# Designing a minibinder for tubulin-specific chaperone A

A glycine lies within a helical face of tubulin-specific chaperone A from Ustilaginaceae. Having no side chain, it leaves room for a binder to approach the backbone. Everything said here about structure and binding is computed rather than measured.

Target sequence: MSAELASIKRQLTIKTGEESSYLVEAKQQETRIAQFIDAGRDEYDVKQQRSVLADTLKMIPDCRKRLQLATDELLNYVQGLQDSPQVNESSELVAAKQLLTETQAQLDSPLPVV

Starting 78-residue minibinder: GEERITEDSVNLLFAIMREVFYEVEEKEPSVPVDLIKKARARMRELVEEYLDMLEGKTESEAKEKLREIFEKEVEALQ

Computed backbone of the complex, before any changes:
Amino acid sequence: MSAELASIKRQLTIKTGEESSYLVEAKQQETRIAQFIDAGRDEYDVKQQRSVLADTLKMIPDCRKRLQLATDELLNYVQGLQDSPQVNESSELVAAKQLLTETQAQLDSPLPVV
Amino acid sequence: GEERITEDSVNLLFAIMREVFYEVEEKEPSVPVDLIKKARARMRELVEEYLDMLEGKTESEAKEKLREIFEKEVEALQ
Repeated sequence: MSAELASIKRQLTIKTGEESSYLVEAKQQETRIAQFIDAGRDEYDVKQQRSVLADTLKMIPDCRKRLQLATDELLNYVQGLQDSPQVNESSELVAAKQLLTETQAQLDSPLPVV
Repeated sequence: GEERITEDSVNLLFAIMREVFYEVEEKEPSVPVDLIKKARARMRELVEEYLDMLEGKTESEAKEKLREIFEKEVEALQ
């Protein structure tokens, strides 16, 4: 397997994980805010938690941009290999195409409204 | 069975980090937002290093190590 392909695939996997992680964190932080309010927590504690959520939400558009860029890089690499039919059916290329499909599905998902 | 960390465990590490962030932040709700932001960002930036460091460890072992790291980052920033 090409070292370049392995590196591109790894970066794409990281970017998918980063976006997913921020999305899950935002949801957890929304739940925590509701729990603080229901528990009658101090106004300062609630305000601090809202600031944490706001910070998390600010990271998501950048994560989506980086995910799109990493997806484009893998796509360009795979398209360049299509000029070399002998390589086109390797297990590494098949795995890369599968990763592109999964990543495109994630990119097609709308981001939550802030 | 508990899963072990491999080179493919990026999403598992992010999930473990989220658990650690949630638990530590709940214990120390007065820590300023700016410190929390820096500590979380630093840990996410190091995910590849953590994959190498934690390869072969169980989820529980990885979580314990990542908790120690995060707690030290939060403490060092205070």

On binder helix 1, F14 covers that glycine, G17, along with target E18 and S21. Binder V10 meets target T13 and I14, R18 lies across target S21, V24 and E25, and binder Y22 and E25 engage target R32. Binder helix 2 adds salt bridges from K37, R44 and E48 to target D55, E25 and R10, respectively.

All mutations are in the binder, and each mutant is compared with the incumbent, the best design so far.

## F14W+R44S+E48R

F14W+R44S+E48R ranks far lower than the starting design and yields no reliable pose. Serine probably forfeits R44's salt bridge to target E25, while R48 puts a positive charge beside target R10. The larger ring's effect cannot be separated from these changes.

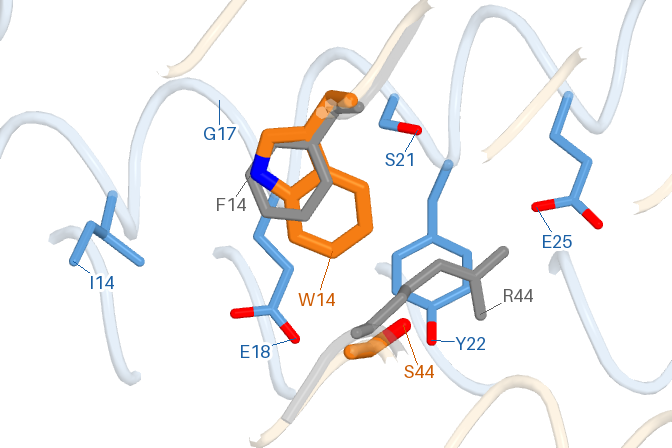
F14W+R44S near target G17, Y22 and E25, with old side chains gray, new ones orange and target residues blue. Dashes in these pictures mark polar contacts in a single prediction; the text goes by what most predictions agree on, which may be fewer bonds.

## F14E+R18T

F14E+R18T is predicted to impair binding severely, and its placement is uncertain. A carboxylate plausibly suits the spot beside target E18 poorly, and threonine may be too short to span target S21, V24 and E25.

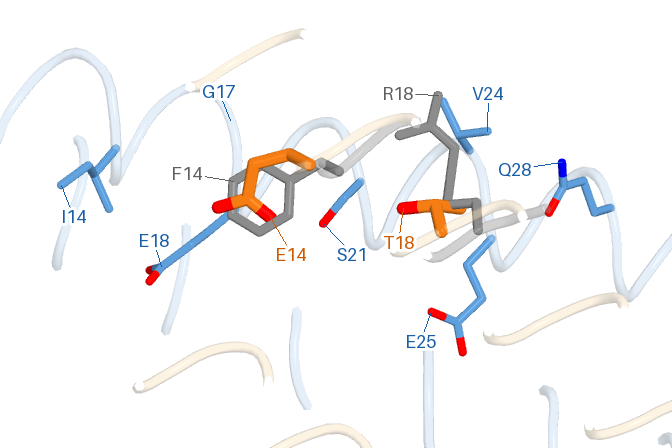
F14E+R18T beside target G17, E18, S21 and E25.

## V10Y+N11Y+E28H

V10Y+N11Y+E28H scores below the incumbent, without a dependable pose. Two tyrosines may crowd the target helix near T13, I14 and G17. Binder loop residue E28 has no stable contact to lose.

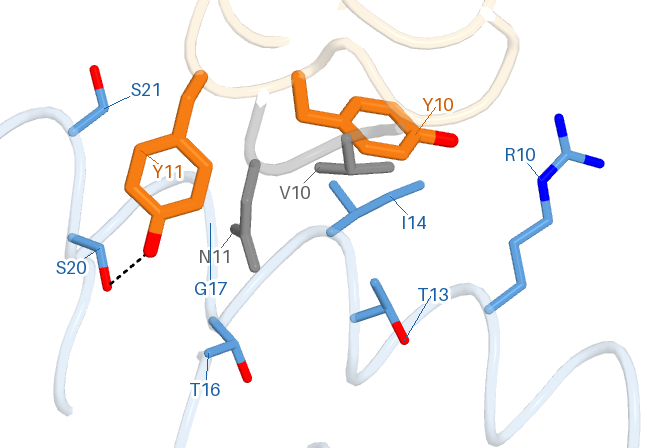
V10Y+N11Y near target T13, I14 and G17.

## V33D+K37N

V33D+K37N is predicted to be tolerated, but brings no gain and is not kept. D33 holds target V52 but leaves Q48, and N37 loses the salt bridge to target D55. A new bridge from binder R40 to target E25 may compensate.

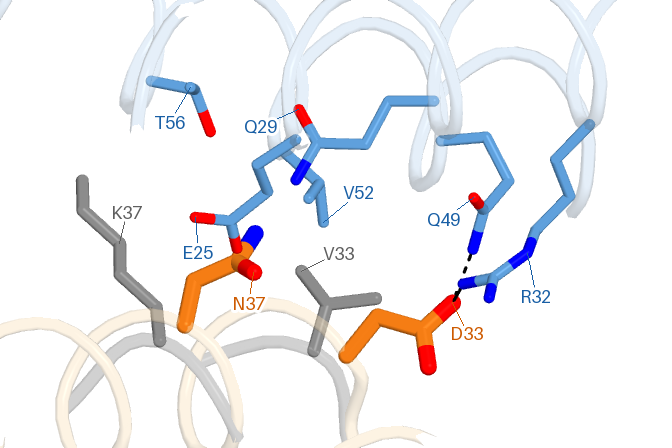
V33D+K37N near target V52 and T56, with the old binder laid onto the new pose.

## F14Y+K37R

F14Y+K37R ranks about level with the incumbent, which stays. Both mutations conserve the chemistry: Y14 covers target G17, E18 and S21, and R37 pairs with target D55. Elsewhere, binder R40 gains a bridge to target E25, while binder E25 loses its bridge to target R32.

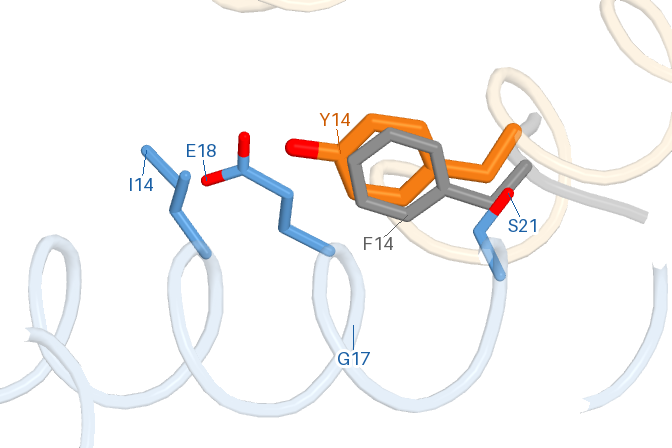
F14Y at target G17, E18 and S21.

## R18L+R44M

With R18L+R44M, predicted affinity is essentially unchanged, and the incumbent stands. L18 still rests on target S21, V24 and E25, and M44 on target Y22, although the arginines' polar bonds disappear. Their hydrocarbon portions may do much of the work, or binder R40 may compensate by pairing with target E25.

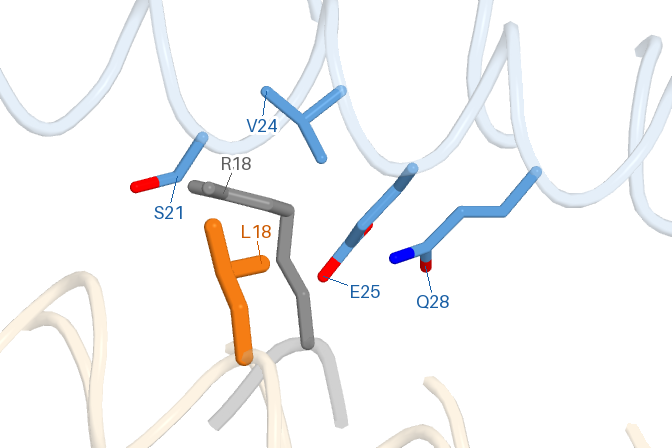
R18L beside target S21, V24 and E25.

## F14L+K37L+V47S

F14L+K37L+V47S is predicted to be damaging, and no trustworthy complex emerges. It removes the ring over target G17, the charge facing target D55 and a nonpolar partner for target I14. Any of these could contribute.

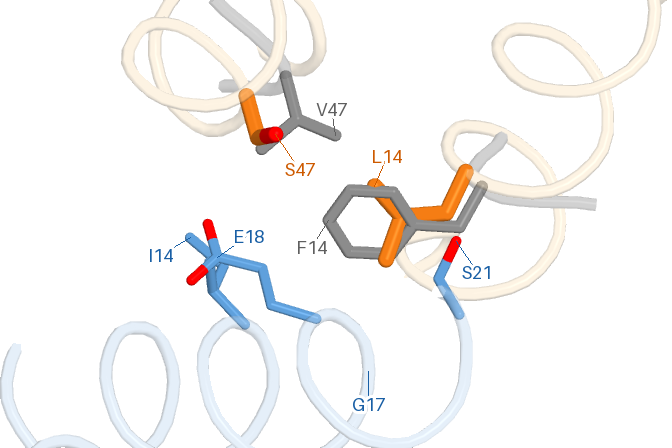
F14L+V47S near target I14, G17 and E18.

## P29S+E48W

P29S+E48W scores far below the incumbent and cannot be placed confidently. Binder E48 forms a salt bridge with target R10 and a hydrogen bond with Q11, a combination tryptophan cannot supply. Binder P29 only grazes the target, but may help shape its own loop.

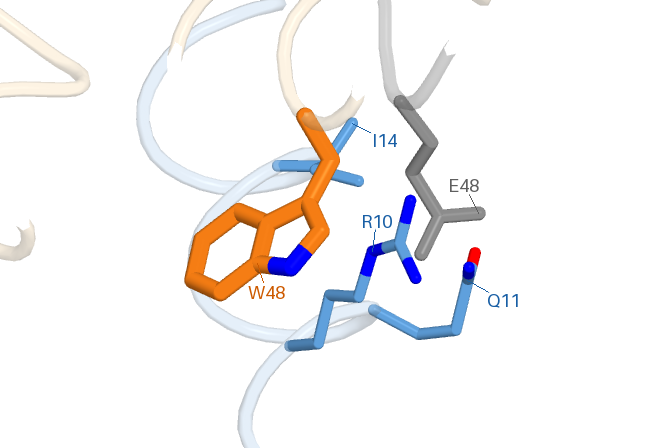
E48W beside target R10, Q11 and I14.

## V10A+P29T+E48Y

For V10A+P29T+E48Y, predicted affinity is much lower. The pose is unresolved, but likely costs include the lost charge opposite target R10 and reduced coverage of target T13 and I14 by alanine. The loop proline is also gone again.

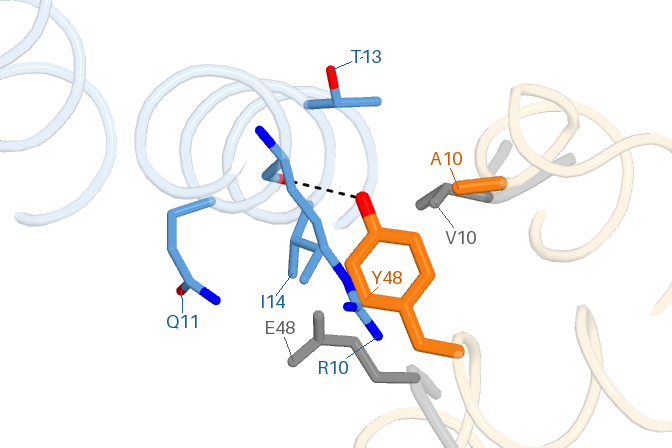
V10A+E48Y near target R10, Q11, T13 and I14.

## N11I+V33A+E48Y

N11I+V33A+E48Y ranks lower, also without a reliable pose. Here the proline survives, which strengthens suspicion of the change at position 48. Trimming V33, which meets target Q48 and V52, or introducing I11 could also matter.

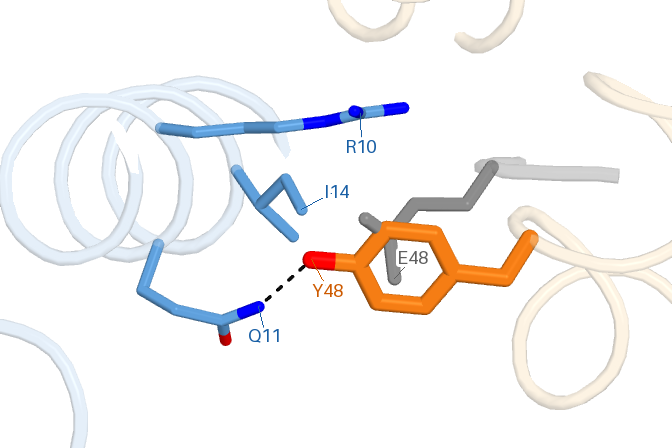
E48Y at target R10, Q11 and I14.

## N11L+Y22W

N11L+Y22W is predicted to improve binding and becomes the incumbent. Whereas N11 only brushes target G17, L11 settles against target T13. W22 keeps the packing and backbone hydrogen bond with target R32 and extends to Q28, while binder F14 trades target S21 for I14. Added nonpolar contact along helix 1 probably helps, though neither mutation is tested alone.

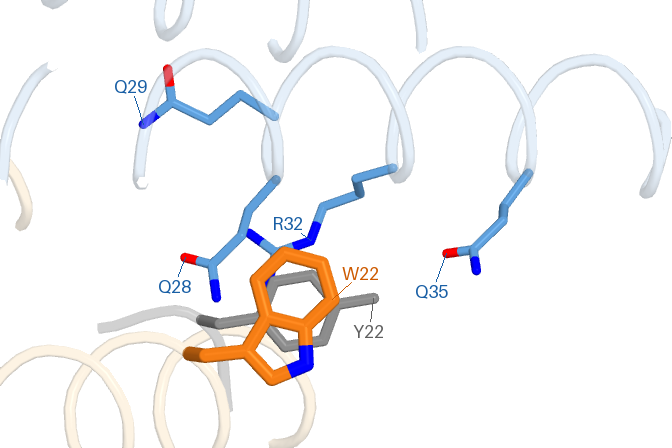
Y22W beside target Q28 and R32.

## F14W+R40K

F14W+R40K ranks higher, and both mutations are carried forward. W14 covers target G17, E18 and S21 and hydrogen-bonds to the backbone of I14, which a phenyl ring cannot do. K40 hardly reaches target E25, R40's partner, but binder E26 and D52 gain salt bridges to target R32 and R10. The earlier loss with F14W therefore probably reflects R44S+E48R.

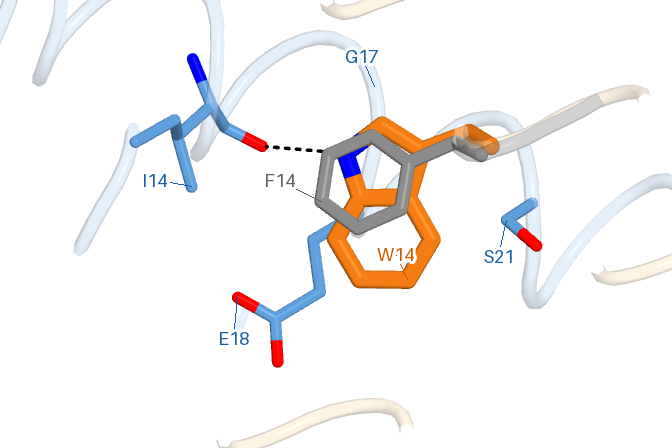
F14W at target I14, G17, E18 and S21.

## E26F+V47G+L51F

E26F+V47G+L51F is predicted to be highly damaging. F26 gives up the bridge to target R32, and G47 loses target I14, although F51 now reaches it. Binder E48 also separates from target R10, and L11 from target T13. Lost charge pairs, and perhaps glycine loosening helix 2, are plausible causes.

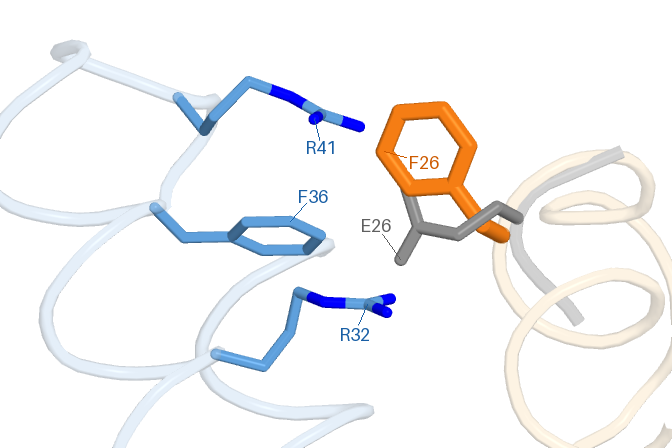
E26F near target R32 and F36, with the old binder laid onto the new pose.

## W14F+K37S+V47F

W14F+K37S+V47F is predicted to be advantageous and replaces the incumbent. The restored F14 covers the same patch without the backbone hydrogen bond, and S37 exchanges a salt bridge for a hydrogen bond to target D55. F47 offers target I14 a larger nonpolar surface, a possible source of the gain. Binder R44 also gains a hydrogen bond to target S21, while L11 leaves target T13.

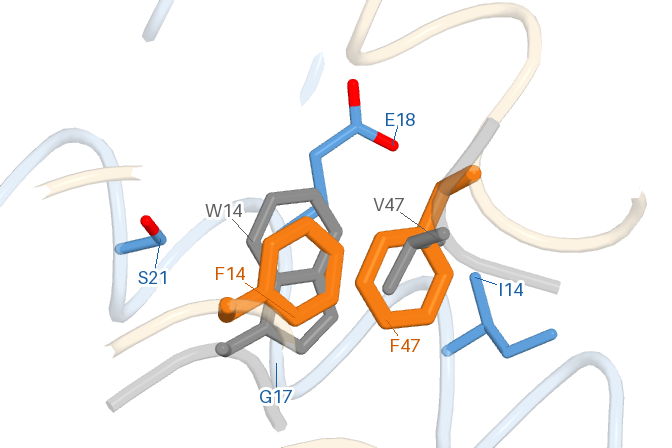
W14F+V47F near target I14, G17, E18 and S21.

## W22R+V33H

W22R+V33H scores about the same as the incumbent and is not adopted. R22 loses the ring's packing and brings a like charge near target R32. H33 hydrogen-bonds to target D55, but binder S37 stops doing so. The contacts do not explain why so little is lost.

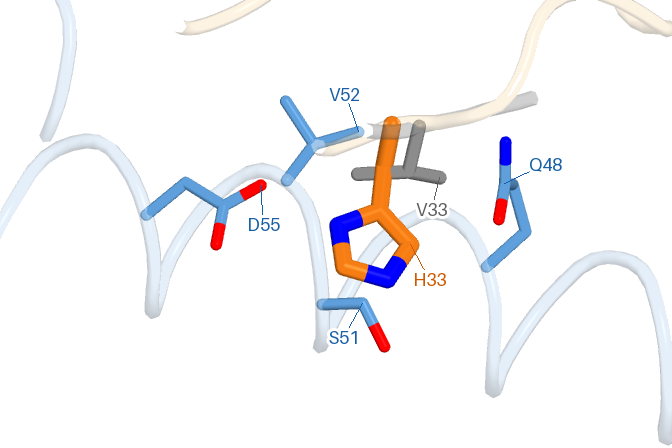
V33H beside target S51, V52 and D55.

## W22L+R44Q+E48Y

W22L+R44Q+E48Y is predicted to impair binding greatly, leaving the pose in doubt. It removes charges facing target E25 and R10 and shrinks the side chain against target Q28 and R32. Since positions 22 and 44 tolerate other replacements, E48Y is the leading suspect.

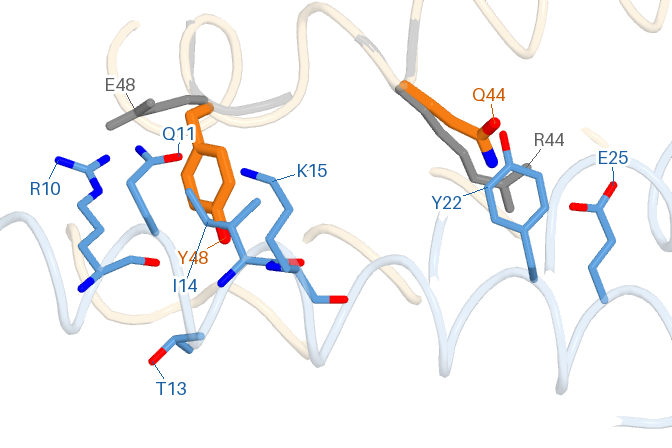
R44Q+E48Y near target R10, Q11, Y22 and E25, with the mutant laid onto the earlier design's pose.

## F47Y+D52E

F47Y+D52E ranks far lower. Y47 still meets target I14, but E52 loses the salt bridge to target R10, and binder E48 no longer rests against that arginine. The longer acid may be misaligned, or the added hydroxyl may be costly to bury.

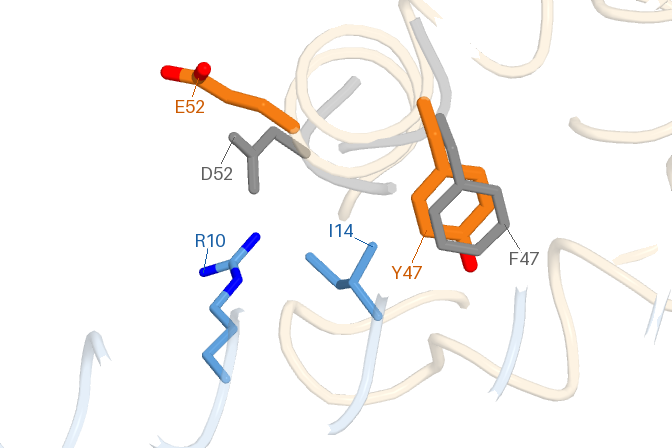
F47Y+D52E beside target R10 and I14.

## What this target wants

The best design carries N11L+Y22W+K37S+R40K+V47F. It ranks far higher than the start, and its interface is predicted with confidence.

Final sequence: GEERITEDSVLLLFAIMREVFWEVEEKEPSVPVDLISKAKARMRELFEEYLDMLEGKTESEAKEKLREIFEKEVEALQ

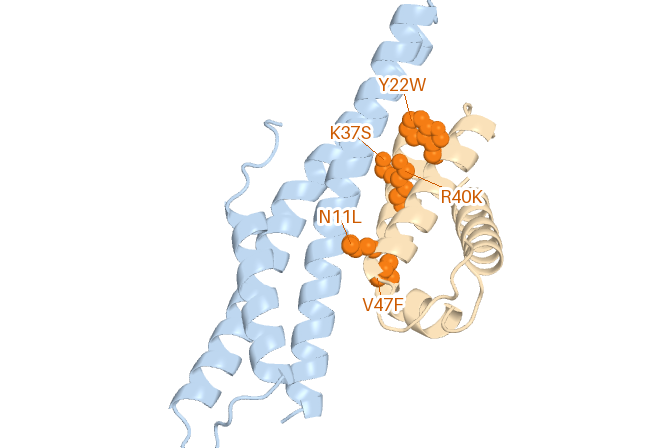
The final complex, with the target pale blue, the binder pale orange and side chains that differ from the start as orange spheres.

The predictions favor an aromatic ring at binder position 14, over target G17. Phenylalanine, tyrosine and tryptophan all fit, whereas mutants with glutamate or leucine rank lower. They also favor nonpolar cover for target I14, supplied by V10 and F47, and acids facing the target's arginines: E48 and D52 at R10, and binder E25 and E26 at R32.

Other binder positions appear more permissive. Positions 18 and 44 accept arginine or a sizeable nonpolar side chain, and 33 and 37 accept several polar ones. W22 gives broad contact with target Q28 and R32 but seems replaceable.

The predictions argue most consistently against replacing E48. They also disfavor mutants with glycine, serine or tyrosine at 47, alanine or tyrosine at 10, or a longer acid at 52. Because every mutant combines mutations, each of these preferences remains an inference.